Minibinder Mutations Against a HicB Family Antitoxin

The target is a type II toxin-antitoxin system HicB family antitoxin from Nocardiopsis; the sequence shown may be one domain of it.

Target sequence: MPPSETLRLTARIWPEEDGFVIQCVENGVTTEGDTYEEALKNIQEAVELYYEDEDVDFDLIHPEAAVVPFAIRLSA

Starting binder, 69 residues: SPLRDFLKSPTASAISFLKRKAKKSKDGKAIEEMEEIISQLYEVLAGVKANNPDYSKIEILLRKAARFA

A model of the two together, with the target as the first chain:
């Protein structure tokens, strides 16, 4: 039986209303939870579904990618 | 392809969102409707992964899911 592979992915998580919104940076999958721990569980399940039954193309996963803040002007 | 990945993300997100909404709902008719949408979302997601996307059905299902937001 071949060994399982573990993907290292990045989530960003922020509070909204009475819970948390969480998004996988690498593929944009987004979900929610009532607690930090629930949001983590939910994003893991949603992202596992995203990759389920497919060959994962590791070239599309960029573990050394940077998250870079930038600015825009907003009209008054 | 990049387009297939673009379709997978909102579909998987909608499934996760609706599962959470259905679990918290006390409205039996709403639960039934959400479960039906979830079932169809799984089906269209599998189609995308098999390089057989149904673009119109995906759009319809995402619009239906958004009504529960």
């Amino acid at each position: 039986m071949p060994p399982s592979e573990t993907l290292r992915l990045t989530a960003r998580i922020w509070p909204e209303e009475d819970g948390f919104v969480i998004q996988c940076v690498e593929n944009g999958v987004t979900t929610e939870g009532d607690t930090y721990e629930e949001a983590l569980k939910n994003i893991q399940e949603a992202v596992e579904l995203y990759y389920e039954d497919e060959d994962v193309d590791f070239d599309l996963i960029h573990p050394e990618a940077a998250v870079v803040p930038f600015a825009i002007r907003l009209s008054a | 392809s990049p387009l297939r990945d673009f379709l997978k993300s909102p579909t998987a997100s909608a499934i996760s969102f609706l599962k959470r909404k259905a679990k918290k709902s006390k409205d039996g008719k709403a639960i039934e409707e959400m479960e039906e949408i979830i079932s169809q979302l799984y089906e269209v997601l599998a189609g995308v992964k098999a390089n057989n996307p149904d673009y119109s059905k995906i759009e319809i299902l995402l619009r239906k899911a958004a009504r529960f937001a």

The structures here were modelled and every effect on binding was computed from them, so each outcome is a prediction, not a measurement.

1. The first round tested K8R in helix 1 of the binder. Compared with the incumbent, here the starting design, it was predicted to bind more loosely, so K8 stayed. In the incumbent, K8 lay against the target's Y50 and formed a salt bridge with the target's E54. Arginine keeps the positive charge, but its side chain could not be placed reliably in the model. The contacts therefore do not explain the loss; they show only that keeping the charge was not enough.

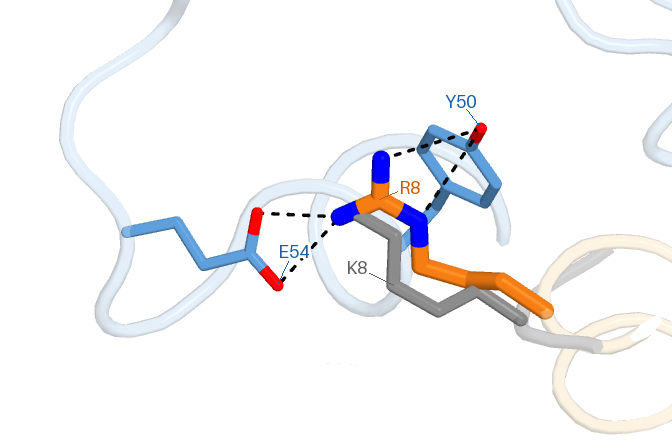
K8R in the binder, with the old side chain in gray, the new one in orange, and the target's Y50 and E54 in blue. Dashes in these pictures mark polar contacts in a single prediction; the text counts only contacts that most of the models share.

2. The second round combined S13A + Y42K, in helices 1 and 2 of the binder. Predicted affinity class: severely compromised, and neither mutation was kept. The side chain of S13 had hydrogen-bonded to the backbone of the target's T30 and also touched that residue, while Y42 had rested on the target's L49. Neither replacement settled into a dependable position. Alanine cannot make a side-chain hydrogen bond, which probably hurt, but this round alone cannot divide the loss between the two positions.

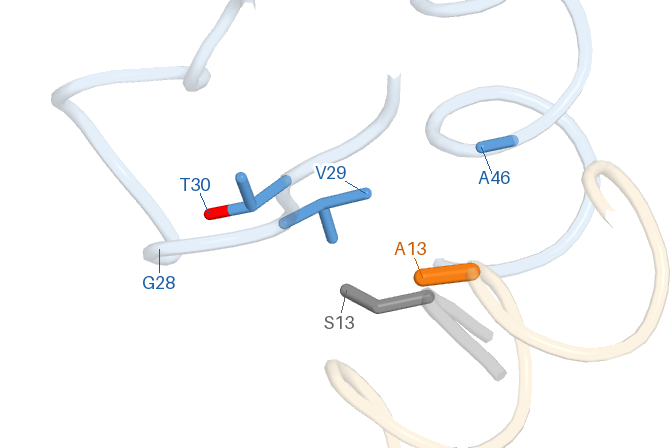
S13A in the binder, near the target's G28, V29, T30 and A46.

3. Given F17L, in helix 1 of the binder, the variant was expected to surpass the incumbent in binding the target. It became the new incumbent, carrying L17. The original phenylalanine had made only marginal contact with the target's T31 and E32, whereas leucine sat firmly against both. The likely reason is that the smaller, still hydrophobic side chain suited this spot better than the bulky aromatic ring.

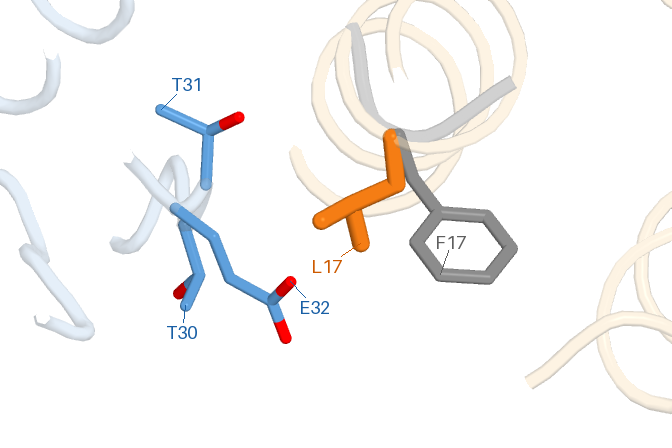
F17L in the binder, beside the target's T30, T31 and E32.

4. The next round paired K8F + L17N, both in helix 1 of the binder. Against the incumbent, the pair was predicted to bind far more loosely, and both were dropped. K8 had contributed its contact with the target's Y50 and its salt bridge to E54; L17 had packed against the target's T31 and E32. The model gave no trustworthy placement for either new side chain. Phenylalanine gives up the charge and asparagine gives up the hydrophobic surface, so either could have contributed, and the round does not separate them.

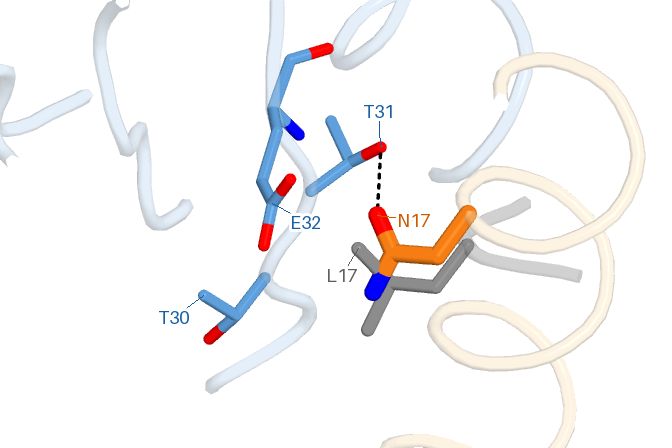
L17N in the binder, beside the target's T30, T31 and E32.

5. This round brought S9A + R20Y, again in helix 1 of the binder. Predicted affinity class: improved, and both mutations were carried forward. S9 had used its side chain to hydrogen-bond to the backbone of the target's N27, G28 and V29; A9 instead touched V29. R20 had rested on the target's E32 and G33 and formed salt bridges with E32, D34 and E38. Y20 covered all four of those residues and hydrogen-bonded to D34. Nearby, the binder's K21 and K23 gained salt bridges with E32 and E38, and K24 now touched D34. Perhaps these lysines supplied the charge that R20 had provided, leaving the tyrosine to add broad aromatic contact. The two mutations were not tested apart.

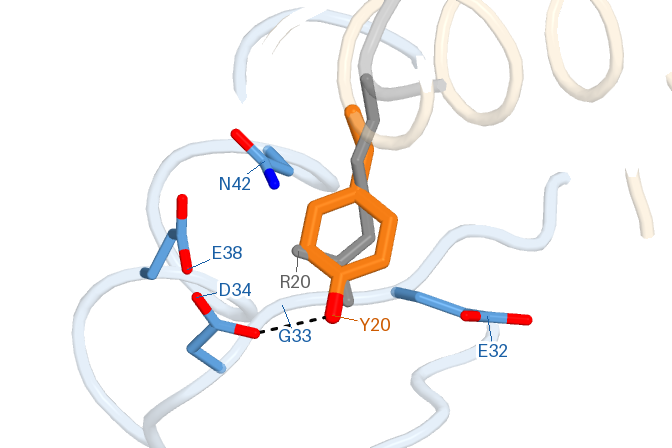
R20Y in the binder, near the target's E32, G33, D34, E38 and N42.

6. Given E36S, in helix 2 of the binder, the variant was expected to equal the incumbent in binding the target, and E36 was retained. Neither glutamate nor serine made a lasting contact with the target. A position that does not meet the target can probably lose its charge at little cost.

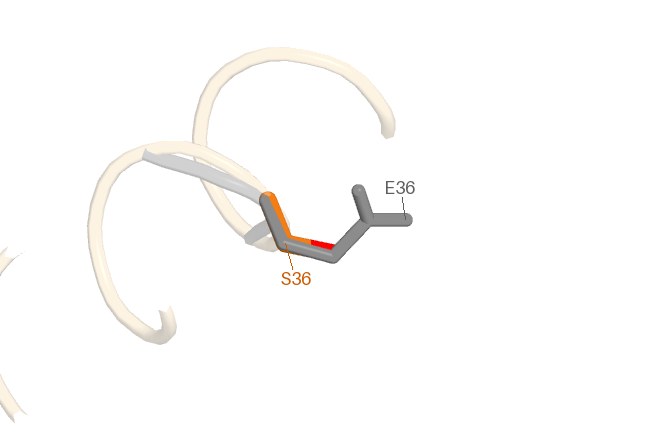
E36S in the binder, where no target residue lies close enough to be drawn.

7. The next pair was L17H + Y42K, in helices 1 and 2 of the binder. Against the incumbent, it was predicted to give about equivalent binding, and neither mutation was adopted. L17 had packed against the target's T31 and E32; H17 hydrogen-bonded to E32 instead. Y42 had rested on the target's L49, and K42 had no stable partner. Elsewhere, the binder's K49 gained a hydrogen bond to the backbone of Y50, while Y20 lost its contact with E38 and K21 its salt bridge with E32. These gains and losses may have roughly cancelled. Since Y42K was tolerated in this pair, S13A becomes the likelier source of the large loss in round 2, although the two backgrounds differed.

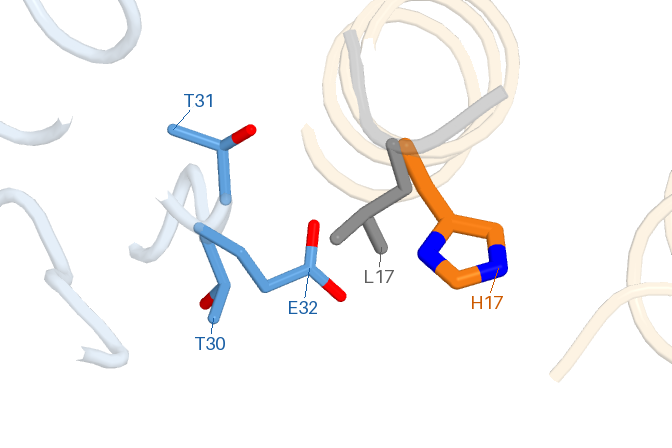
L17H in the binder, beside the target's T30, T31 and E32.

8. L45V, in helix 2 of the binder, was tested alone. Predicted affinity class: compromised, so L45 stayed. Leucine had packed against the target's L49, and the shorter valine did not hold that contact. The binder's K49 also lost its hydrogen bond to the backbone of L49 and its packing on E54, though it gained a salt bridge with E52, and A12 newly touched V29. The simplest inference is that valine was too short to fill the space beside L49.

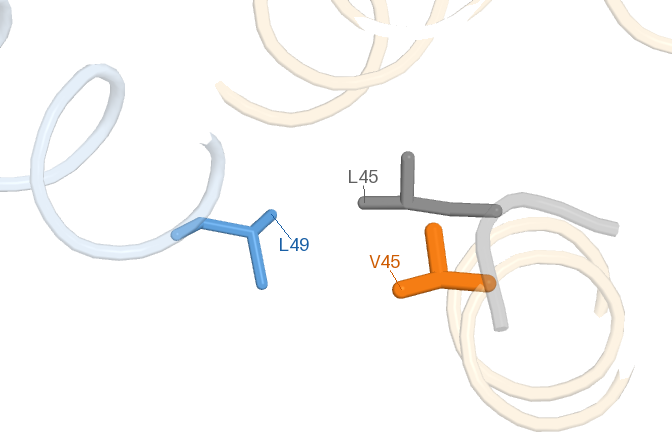
L45V in the binder, beside the target's L49.

9. Given K8E, in helix 1 of the binder, the variant was expected to fall far short of the incumbent in binding the target, and K8 was kept. E8 still touched the target's Y50, but the salt bridge with E54 was replaced by two negative charges close together. The binder's K49 moved into a salt bridge with E54 and hydrogen-bonded to the backbone of Y50, while A9 lost V29 and Y20 lost its contacts with D34 and E38. Repulsion between E8 and E54 is the probable cause, and the new K49 contacts evidently did not make up for it in the prediction.

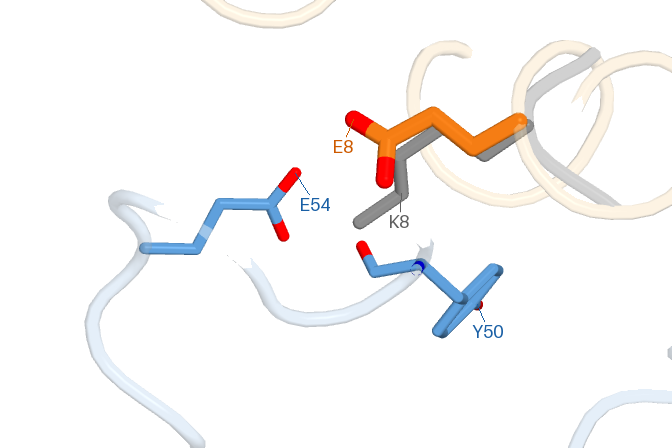
K8E in the binder, beside the target's Y50 and E54.

10. Two lysines were reversed in charge together, K23E + K49E, in helices 1 and 2 of the binder. Against the incumbent, the pair was predicted to bind far more loosely, and both lysines stayed. K23 had formed a salt bridge with the target's E38. K49 had hydrogen-bonded through its side chain to the backbone of L49 and E52 and had packed against E54. Neither glutamate was placed with any certainty, but negative charge facing an acidic surface would be expected to repel. The share owed to each mutation is unknown.

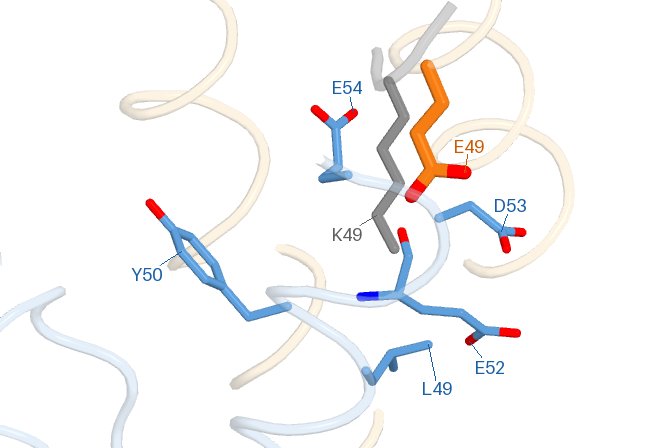
K49E in the binder, near the target's L49, Y50, E52, D53 and E54.

11. The next round joined L17S + Y42W, in helices 1 and 2 of the binder. Predicted affinity class: compromised, and neither mutation was taken up. S17 made only glancing contact with the target's T31 and E32, where L17 had packed well. W42 still rested on the target's L49, as Y42 had. The visible loss was therefore at position 17, where serine offers little hydrophobic surface, although a cost from the larger tryptophan cannot be excluded.

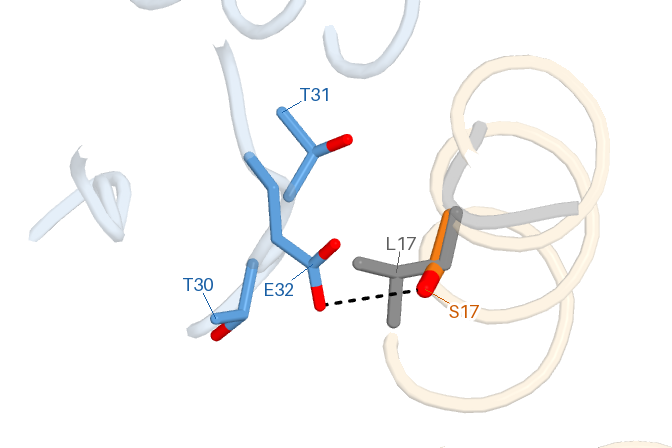
L17S in the binder, beside the target's T30, T31 and E32.

12. Given D5N + Y20F, both in helix 1 of the binder, the variant was expected to equal the incumbent in binding the target, which remained in place. D5 had only grazed the target's Y50 and L60, whereas N5 hydrogen-bonded to Y50. F20 kept the tyrosine's contacts with the target's E32, G33, D34 and E38 but lost the hydrogen bond to D34. The aromatic ring may matter more here than the hydroxyl, unless N5 masked a small loss.

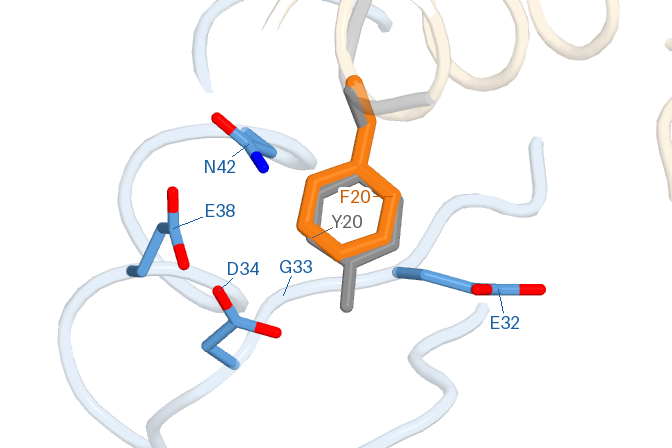
Y20F in the binder, near the target's E32, G33, D34, E38 and N42.

13. K23R, in helix 1 of the binder, was tested alone. Against the incumbent, it was predicted to give about equivalent binding, and K23 was retained. Lysine had formed a salt bridge with the target's E38; arginine hydrogen-bonded to the target's N42 instead. Both side chains are long and positively charged, which probably explains why one could stand in for the other.

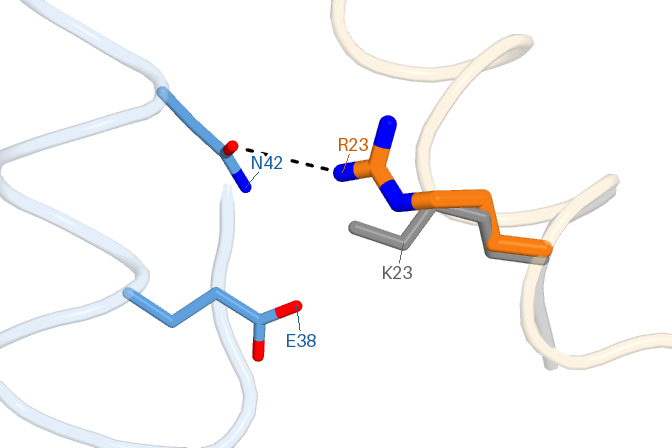
K23R in the binder, beside the target's E38 and N42.

14. This round combined K8M + R67G, in helices 1 and 3 of the binder. Predicted affinity class: improved, and both mutations entered the new incumbent. M8 kept the contact with the target's Y50 and also lay against E54, giving up the salt bridge that K8 had made. The binder's K49 gained a hydrogen bond to the backbone of Y50, while A9 lost its contact with V29. Neither R67 nor G67 had a stable target contact, so K8M is the likelier source of the gain, perhaps because a flexible, uncharged side chain suits the aromatic Y50. The pair was never separated.

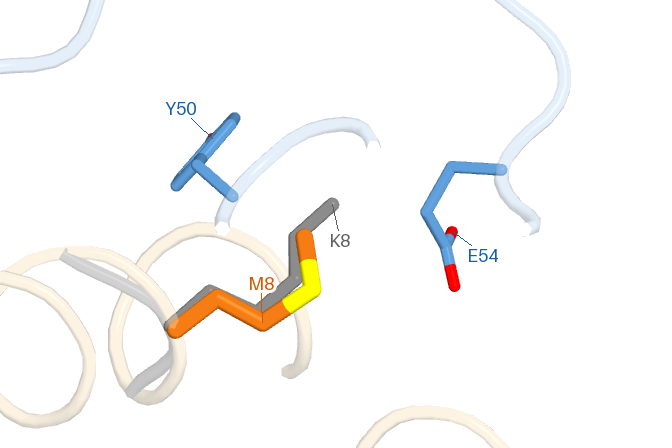
K8M in the binder, beside the target's Y50 and E54.

15. Given E36S + R63E, in helices 2 and 3 of the binder, the variant was expected to equal the incumbent in binding the target, and neither mutation was kept. No residue at either position, old or new, held a steady contact with the target. Even a reversal of charge at position 63 seems to matter little at that distance.

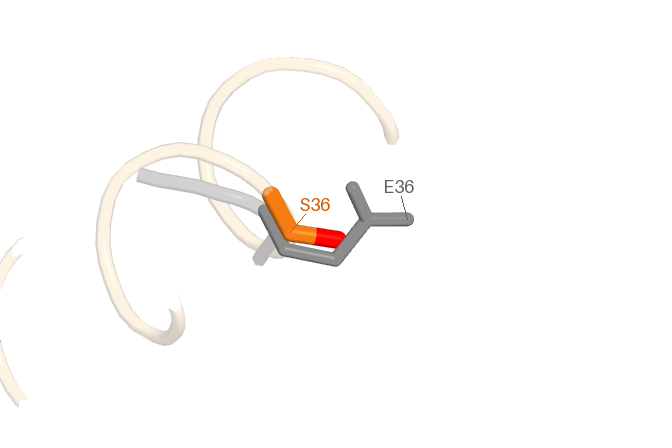
E36S in the binder, where no target residue lies close enough to be drawn.

16. S16D, in helix 1 of the binder, was tested alone. Against the incumbent, it was predicted to bind far more loosely, so S16 stayed. Serine had hydrogen-bonded to the target's T31, and the model found no reliable position for the aspartate. A likely reason is the added negative charge on a helix that faces several acidic target residues.

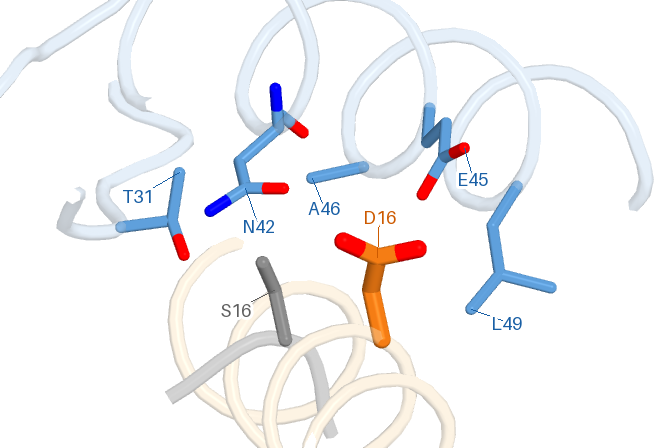
S16D in the binder, near the target's T31, N42, E45, A46 and L49.

The best design overall was the incumbent from round 14, which carried K8M + S9A + F17L + R20Y + R67G and was predicted to bind far better than the starting design.

Final binder: SPLRDFLMAPTASAISLLKYKAKKSKDGKAIEEMEEIISQLYEVLAGVKANNPDYSKIEILLRKAAGFA

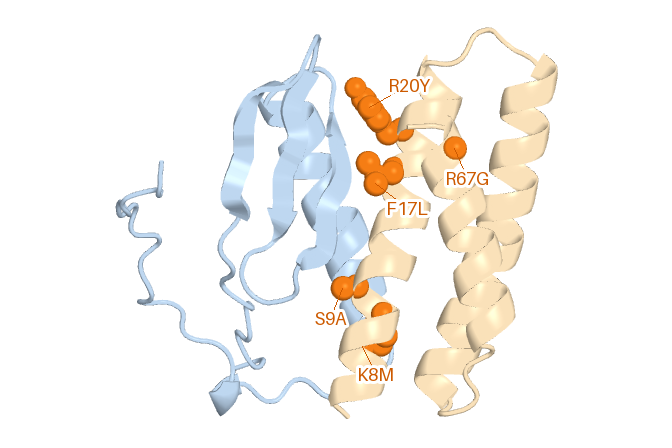
The whole final complex, with the target in pale blue, the binder in pale orange, and the side chains that differ from the start as orange spheres.

What this target wants from a binder, as far as the predictions show, is a helix that combines modest hydrophobic contacts with well-placed positive charge. At position 8, beside the target's Y50 and E54, they favor methionine, though it was tested only alongside R67G; lysine served, arginine was worse and glutamate much worse. Position 17 favors leucine against T31 and E32 over phenylalanine, and probably over serine or asparagine, which were tried only in pairs. Position 20 favors an aromatic ring across E32, G33, D34 and E38, with the tyrosine hydroxyl perhaps optional. Position 45 needs leucine's full length against L49, while position 42 looks more forgiving.

Small polar side chains appear to suit positions 13 and 16, where serine meets T30 and T31, although the evidence at 13 comes from a pair. Position 23 favors a positive charge, lysine or arginine, near E38 and N42, and lysine at position 49 fits the backbone around L49 to E52. Above all, the predictions advise against adding acidic side chains where the binder faces E32, D34, E38 and E54. Positions 36 and 63, away from the target, offer little to gain.